# Side-chain changes in a nanobody against a GIY-YIG domain-containing protein

The target was a bacterial GIY-YIG domain-containing protein: MYFAYILYSQPFDKYYIGSTSNLQNRIDRHNNGGSRYTRPFRPWALVYSEKFKTGSEAAKREKEIKRYKGGNSFKQLLSGQSHPA

The starting nanobody, numbered sequentially along its chain, was: EVQLVESGGGLVQPGGSLTLSCAASGFTVSDASMAWYRQAPGKKRELVAGIFSDGNIHYMDSVKGRFTISRDNAKNSVYLQMNSLRAEDTAVYYCARGPGRSLLEAAAKHWGQGTLVTVSS

Backbone model:
Amino acid sequence: MYFAYILYSQPFDKYYIGSTSNLQNRIDRHNNGGSRYTRPFRPWALVYSEKFKTGSEAAKREKEIKRYKGGNSFKQLLSGQSHPA
Amino acid sequence: EVQLVESGGGLVQPGGSLTLSCAASGFTVSDASMAWYRQAPGKKRELVAGIFSDGNIHYMDSVKGRFTISRDNAKNSVYLQMNSLRAEDTAVYYCARGPGRSLLEAAAKHWGQGTLVTVSS
């Protein structure tokens, strides 16, 4: 299974969007300083998870969420207003 | 009406264990994203652990390896098994229902009243 996910940094009020085949391992890597873009804003909490059968679907979803650019669609996603399947 | 009722808090010595329970009504926990948060005196409320509606489980690093979140669909309940407790775990623990696939604290609309855990020698 594959996942599109959103991390939240409460101390810095920042979000990170990604996709992975191993969600827990990827989050551990972010919180252990293994990624340059997320290292300065640790700790990160997983605040959104969406499961897919393929890595291509998860990557497409990641790009879609990134295109929201933290705007109204992004806020609606995190408030539980689902997008049509 | 959605209700969440926490129980199981108490006084425990460092190194001890407690199990917190969150009984839910008005919705099915297996369809929801559910989380435990905690708030220590003078601090912001923080995520402890969550179960997402897709079945993924997440622990913050401060509790990973010591705490276990689980759910019992027959009892419509969520649990937090807390082992190897430390003084820094002293807090009021809250169960919350996240909206959709989200466990963002600011988005949660359904909260329990909290249960106090005190870790003291």
């Amino acid at each position: 299974m594959y996942f599109a996910y959103i991390l939240y940094s409460q101390p810095f009020d920042k979000y990170y969007i990604g996709s992975t085949s191993n969600l827990q391992n990827r989050i551990d890597r972010h919180n252990n300083g293994g990624s340059r873009y997320t290292r300065p804003f640790r700790p990160w909490a997983l605040v959104y998870s969406e499961k897919f059968k393929t890595g291509s679907e998860a990557a497409k979803r990641e790009k879609e969420i990134k295109r929201y650019k933290g705007g109204n669609s992004f806020k609606q996603l995190l408030s539980g207003q689902s997008h049509p399947a | 009406e959605v209700q969440l009722v926490e129980s199981g808090g108490g006084l425990v010595q460092p190194g001890g264990s407690l199990t917190l329970s969150c009984a839910a009504s008005g919705f099915t926990v297996s369809d929801a994203s559910m989380a435990w948060y905690r708030q220590a005196p003078g601090k912001k409320r923080e995520l402890v652990a969550g179960i997402f509606s897709d079945g993924n489980i997440h622990y913050m690093d401060s509790v990973k390896g010591r705490f276990t979140i689980s759910r019992d669909n027959a009892k419509n309940s969520v649990y937090l098994q807390m082992n190897s407790l430390r003084a820094e775990d002293t807090a009021v623990y809250y169960c919350a229902r996240g909206p959709g696939r989200s466990l963002l604290e600011a988005a949660a609309k359904h909260w329990g009243q909290g249960t106090l855990v005190t870790v003291s020698s």

All structures and binding outcomes described here were computed predictions, not measurements.

## 1. F52H/D54S

With F52H/D54S applied in CDR2, predicted binding weakened greatly. In the starting design, F52 lay across the target strand from L46 to S49, while D54 hydrogen-bonded to the target's S49 and made a backbone hydrogen bond with its K51. The variant could not be placed reliably, and either change might have been responsible. The starting sequence remained the working design.

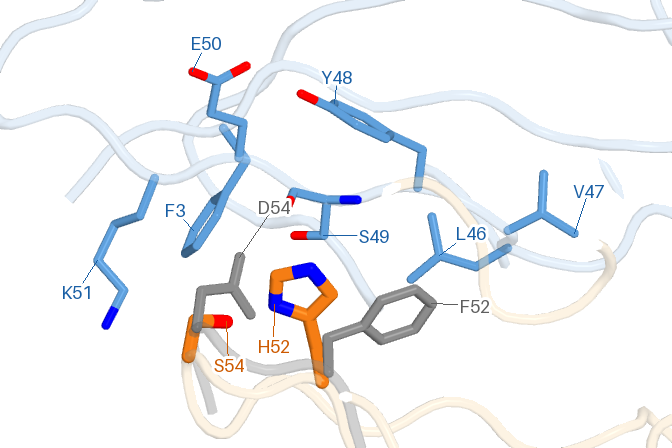
F52H/D54S laid onto the earlier pose, with old side chains in gray, new ones in orange, and target residues F3 and L46 to K51 in blue. These views use one predicted model apiece and draw its polar contacts as dashes; a bond that most other predictions lack is treated as absent in the text.

## 2. P99S/L104I

P99S/L104I, both in CDR3, made for a much worse predicted binder. P99 had rested against the target's S79 and G80, and serine hydrogen-bonded to their backbone instead. L104 had nestled among the target's Y8, Y15, V47 and L78, and isoleucine no longer reached V47. Branching nearer the backbone may have suited that hydrophobic patch poorly, though losing proline's rigidity could also have mattered.

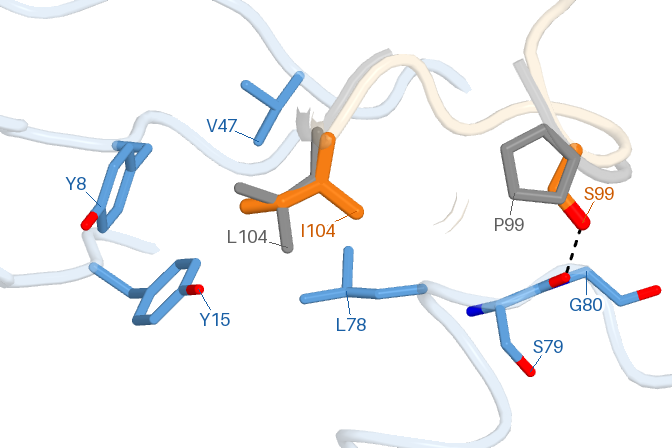
P99S/L104I with target residues Y8, Y15, V47 and L78 to G80.

## 3. D54G/L104I

For D54G/L104I, the computed call was far worse. Glycine kept the backbone hydrogen bond with the target's K51 but had no side chain to offer its S49. I104 this time held the target's V47 and L78 and lost Y8 and Y15. In both variants carrying it, isoleucine covered only part of leucine's patch, although it was never tested alone.

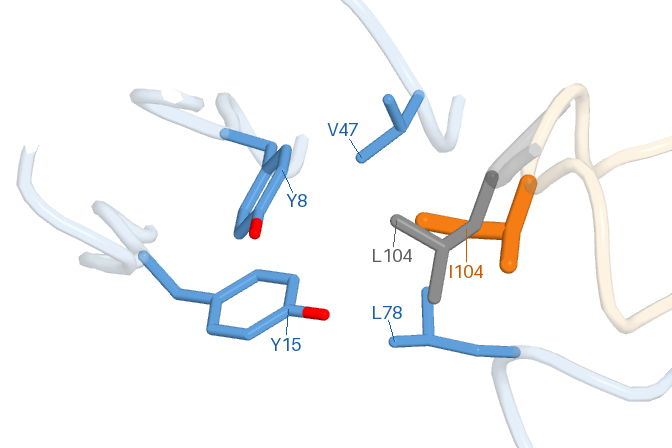
L104I with target residues Y8, Y15, V47 and L78.

## 4. N56I

When N56I was applied, the modelled hold on the target strengthened. This CDR2 asparagine had leaned on the target's F3 and L23 and hydrogen-bonded to S49. Isoleucine gave up that bond, kept both hydrophobic neighbours and also reached the target's K51. The binder's F52 and D54 lost touch with S49 too, so a nonpolar side chain beside F3 and L23 was apparently worth more than the contacts surrendered. This became the working design.

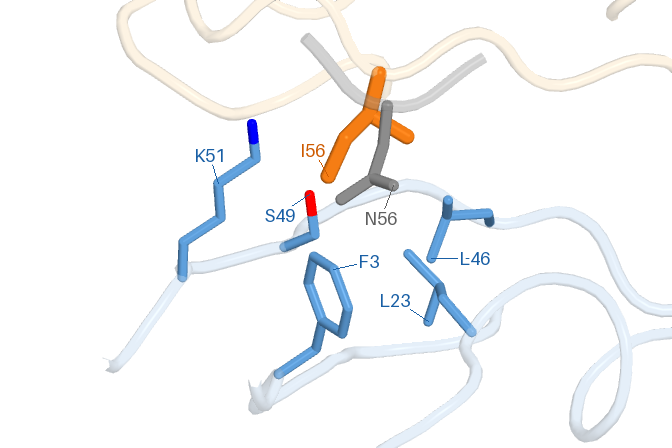
N56I with target residues F3, L23, L46, S49 and K51.

## 5. S102D

S102D gave a far poorer binder in the prediction. S102, in CDR3, had sat against the target's helical residue L78 and hydrogen-bonded to its backbone. With aspartate, no dependable binding arrangement emerged. A serine hydroxyl can donate a hydrogen bond to a backbone carbonyl, whereas a carboxylate cannot and is costly to bury, which may explain the loss.

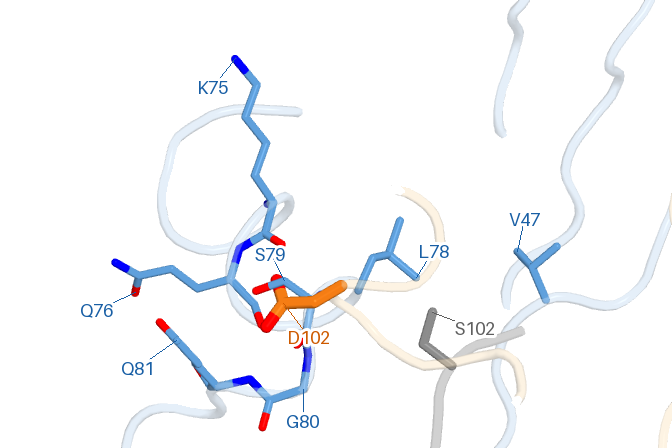
S102D laid onto the earlier pose, with target residues including V47, L78, S79 and G80.

## 6. D54W/L103V

The predicted verdict on D54W/L103V was much worse. D54 had contacted the target's K51, and L103 in CDR3 had paired backbone to backbone with the target's V47. The variant had no trustworthy placement from which to read new contacts. Tryptophan might have crowded the strand, or valine might have disturbed the pairing, but the two effects could not be separated.

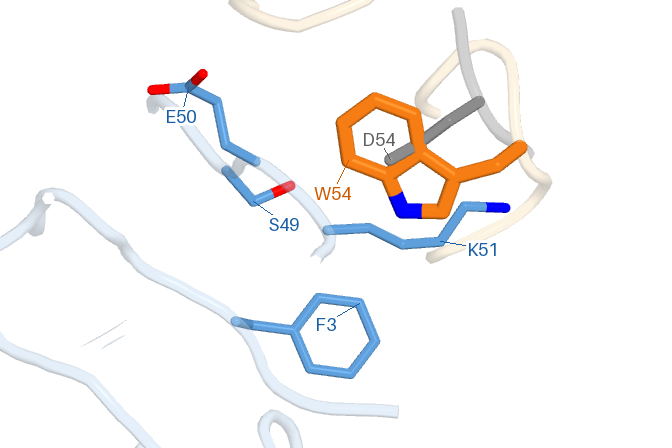
D54W with target residues F3, S49, E50 and K51.

## 7. A108I

With A108I, binding was predicted to strengthen. Neither alanine nor isoleucine at this CDR3 position made lasting contact with the target. Elsewhere, D54 gained a salt bridge to the target's K51, D61 met its N31, and R101 recovered the backbone pairing with its S49 seen at the start. The larger side chain perhaps steadied the loop from within the nanobody, but no direct contact explained the gain. A108I joined N56I in the working design.

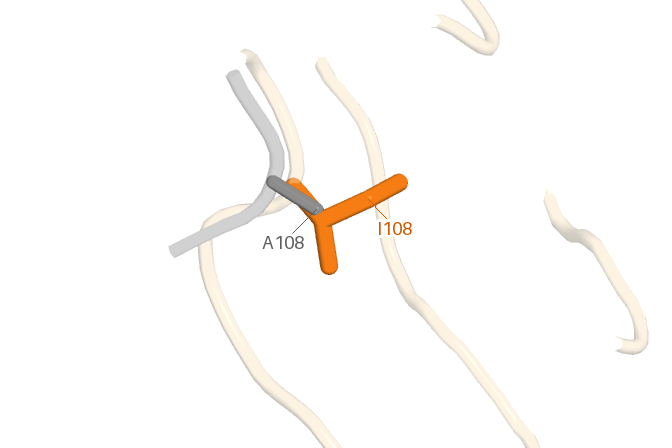
A108I, with no target residue near enough to be drawn.

## 8. S102L

S102L made for a worse modelled binder. In the working design, serine hydrogen-bonded to the target backbone at both V47 and L78. Leucine lay against the target's Y48 and L78 but made neither bond, and the binder's D54 exchanged its salt bridge for hydrogen bonds. The added hydrophobic contact seemingly did not repay the loss of a small, well-placed hydroxyl.

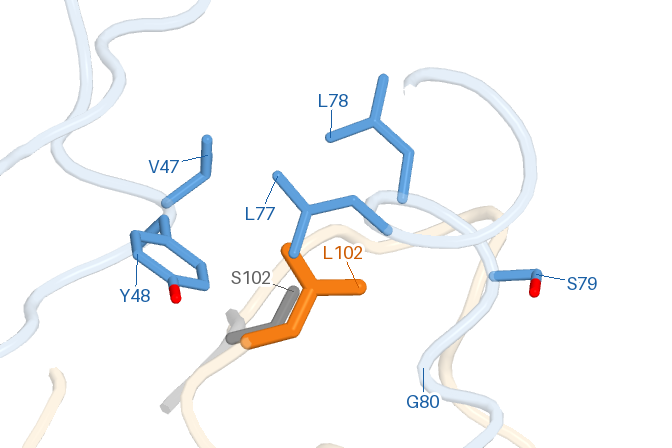
S102L with target residues V47, Y48 and L77 to G80.

## 9. R101I

For R101I, the computed call was far worse. This CDR3 arginine had stretched along the target's Y48 and E50, formed a salt bridge with E50, and paired its backbone with that of the target's S49. The isoleucine variant could not be positioned with any certainty. Losing the charge may have contributed, as may the presence of a branched side chain right beside the paired backbone.

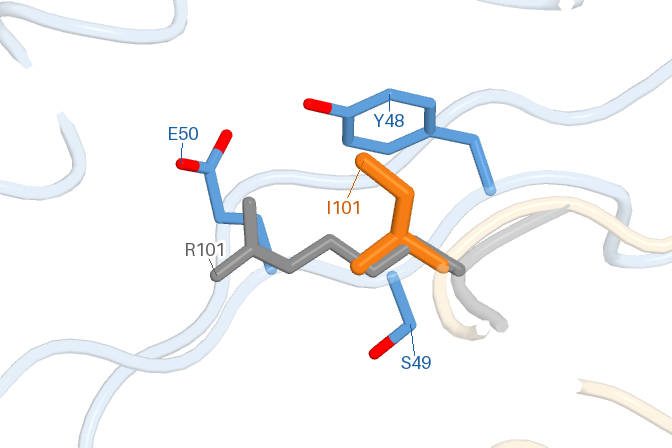
R101I with target residues Y48, S49 and E50.

## 10. R101V

When R101V was applied, predicted binding fell sharply. Valine still touched the target's Y48, but the contact and salt bridge with E50 disappeared, along with the backbone pairing to S49. The binder's D54 also lost its salt bridge. Valine and isoleucine both branch at the beta carbon, and although such residues usually favor strands, that shape appeared to fit badly here.

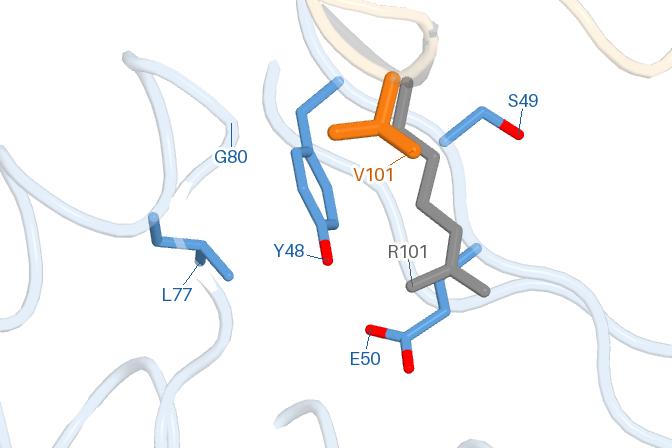
R101V with target residues Y48, S49, E50, L77 and G80.

## 11. D54I/E105I

D54I/E105I yielded a weaker predicted binder. I54 traded aspartate's salt bridge with the target's K51 for contact with its F3, S49 and E50. Position 105 in CDR3 only grazed the target's Q10 before and after, while I56, M60 and P99 each shed some contact. The lost charge pair was a plausible cause, but an effect of E105I could not be excluded.

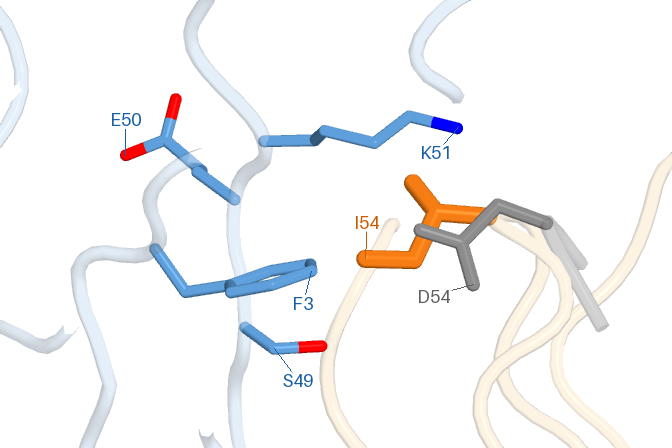
D54I with target residues F3, S49, E50 and K51.

## 12. I57Q/S102Y

The prediction for I57Q/S102Y came out far worse. I57 in CDR2 had merely brushed the target's Q24, whereas S102 had been bonded to the target backbone at V47 and L78. No convincing pose was found for the variant. A tyrosine ring would struggle to put its hydroxyl where serine's had been, making it the likelier culprit, though neither change was isolated.

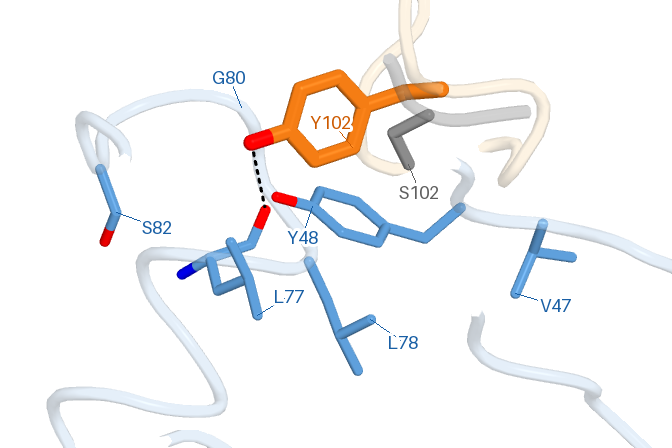
S102Y with target residues including V47, Y48, L77 and L78.

## 13. F52L

With F52L in place, the modelled interaction weakened greatly. Phenylalanine had spanned the target's L46, V47, Y48 and S49, and leucine reached only S49. The framework residues M60 and D61 also came away from the target's A45 and N31, respectively. Hydrophobicity alone seemed insufficient, probably because this stretch of strand was best covered by a broad, flat ring.

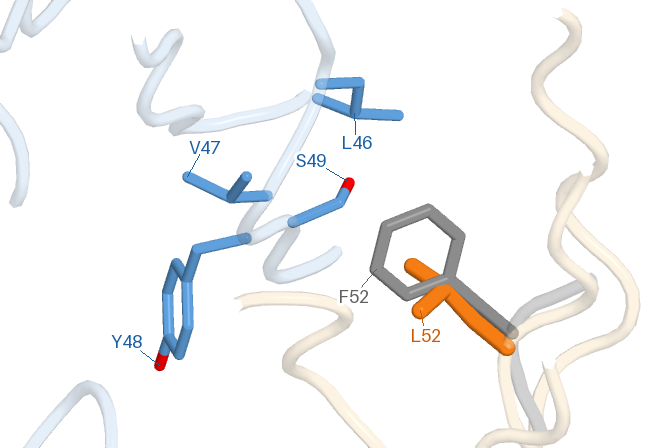
F52L with target residues L46 to S49.

## 14. R101S/S102R

R101S/S102R made for a much worse binder in the model. S101 kept the backbone pairing with the target's S49 and added a hydrogen bond there, but lost Y48 and E50. R102 spread over the target's Y48, L77, L78 and G80, bonding to the backbone of L77 in place of V47 and L78. Swapping the neighbours preserved the loop's net charge, which suggested that the placement of each side chain mattered.

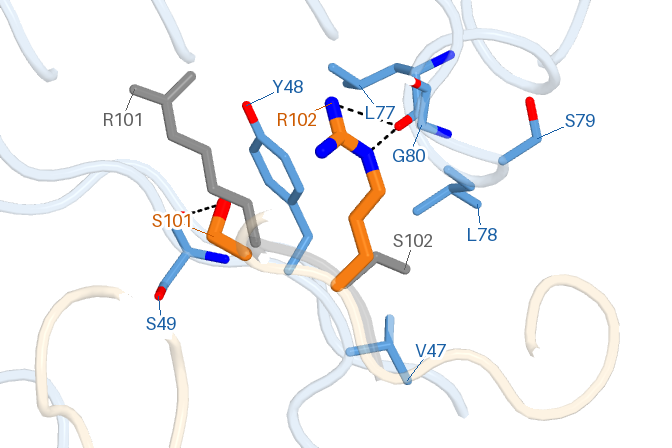
R101S/S102R with target residues V47 to S49 and L77 to G80.

## 15. R101G

For R101G, the predicted call was worse. Glycine lost arginine's contacts with the target's Y48 and E50, including the salt bridge, yet retained the backbone pairing with S49. The setback was milder than with valine or isoleucine. One reading is that arginine's side chain and backbone both contributed, and that removing the side chain cost less than inserting one that upset the pairing.

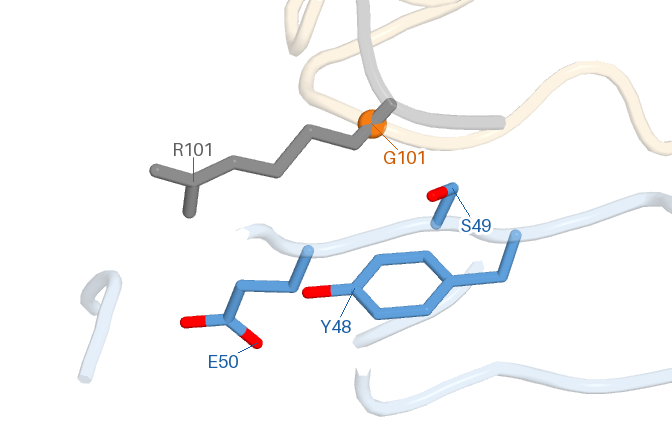
R101G with target residues Y48, S49 and E50.

## 16. H58I/P99Q

When H58I/P99Q was applied, expected binding dropped steeply. H58 in CDR2 had touched the target's A45 and L46 and hydrogen-bonded to the L46 backbone, and isoleucine kept only nonpolar contact with L46. Q99 met the target's S79 and G80 just as proline had. The contacts pointed to the lost histidine bond, but glutamine could also have loosened CDR3.

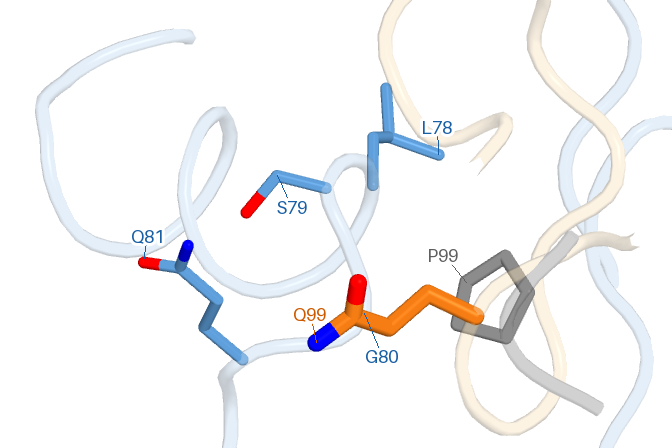
P99Q with target residues L78 to Q81.

## 17. L103I/A107S

L103I/A107S made for a better predicted binder. I103 preserved the backbone pairing with the target's V47 and also pressed against that residue. A107 had only skimmed the target's L78 and S79, whereas serine hydrogen-bonded to the L78 backbone. Meanwhile D54 traded its salt bridge for hydrogen bonds with the target's S49 and K51. Either change could have supplied the gain, and both entered the working design.

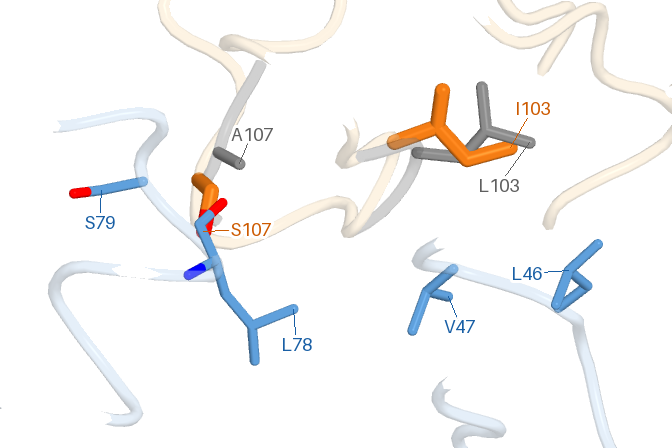
L103I/A107S with target residues L46, V47, L78 and S79.

## 18. S102K

The computed verdict on S102K was far worse. Lysine lay along the target's Y48, L77 and L78 and bonded to the L77 backbone, giving up serine's bonds to V47 and L78. The binder's P99 also left the target's S79. Like arginine before it, the long side chain found other partners, but these apparently could not substitute for serine's close fit.

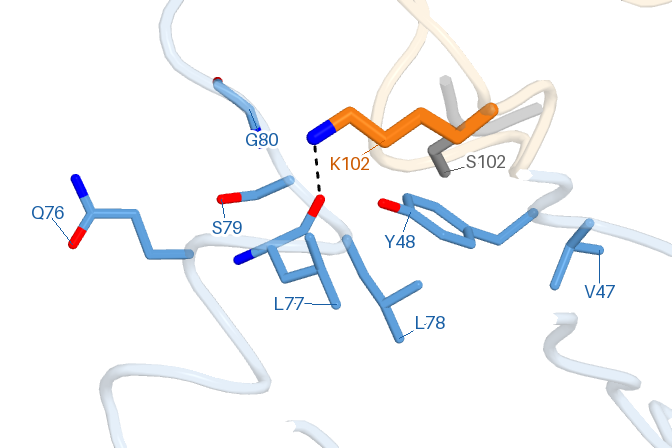
S102K with target residues V47, Y48 and Q76 to G80.

## The final design

The best design was variant 17, carrying N56I/L103I/A107S/A108I. It was predicted to bind far better than the start, and its interface was modelled with confidence.

Its sequence was: EVQLVESGGGLVQPGGSLTLSCAASGFTVSDASMAWYRQAPGKKRELVAGIFSDGIIHYMDSVKGRFTISRDNAKNSVYLQMNSLRAEDTAVYYCARGPGRSILEASIKHWGQGTLVTVSS

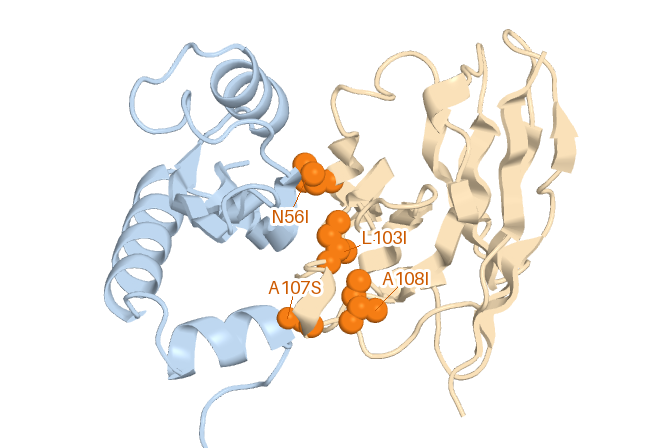
The whole final complex, with the target in pale blue, the binder in pale orange, and side chains that differ from the start as orange spheres.

## What this target wants from a binder

The predictions favored a binder that gripped the target strand from A45 to K51 with both CDR2 and CDR3, while CDR3 also held the target around L78. In CDR2, that meant phenylalanine at 52 to cover the strand and a hydrophobic isoleucine at 56 against the target's F3 and L23. The polar D54 and H58 seemed worth keeping for their hydrogen bonds, though they were only changed alongside other residues.

In CDR3, the models favored backbone pairing from positions 101 and 103 to the target's S49 and V47, with arginine at 101 reaching Y48 and E50. They preferred a small serine at 102, bonded to the target backbone, and leucine at 104 gave the fuller coverage of the patch around the target's Y8 and Y15. I103 and S107 helped as a pair, and I108 helped without steady target contact.

The clearest things to avoid in the binder were larger or charged residues at 102, beta-branched residues or glycine at 101, and leucine at 52. Replacing P99 or putting isoleucine at 104 also went with much weaker predicted binding, though only in combined changes. Added hydrophobicity appeared to pay beside the target's F3 and L23, but not where it displaced hydrogen bonds to the target's backbone.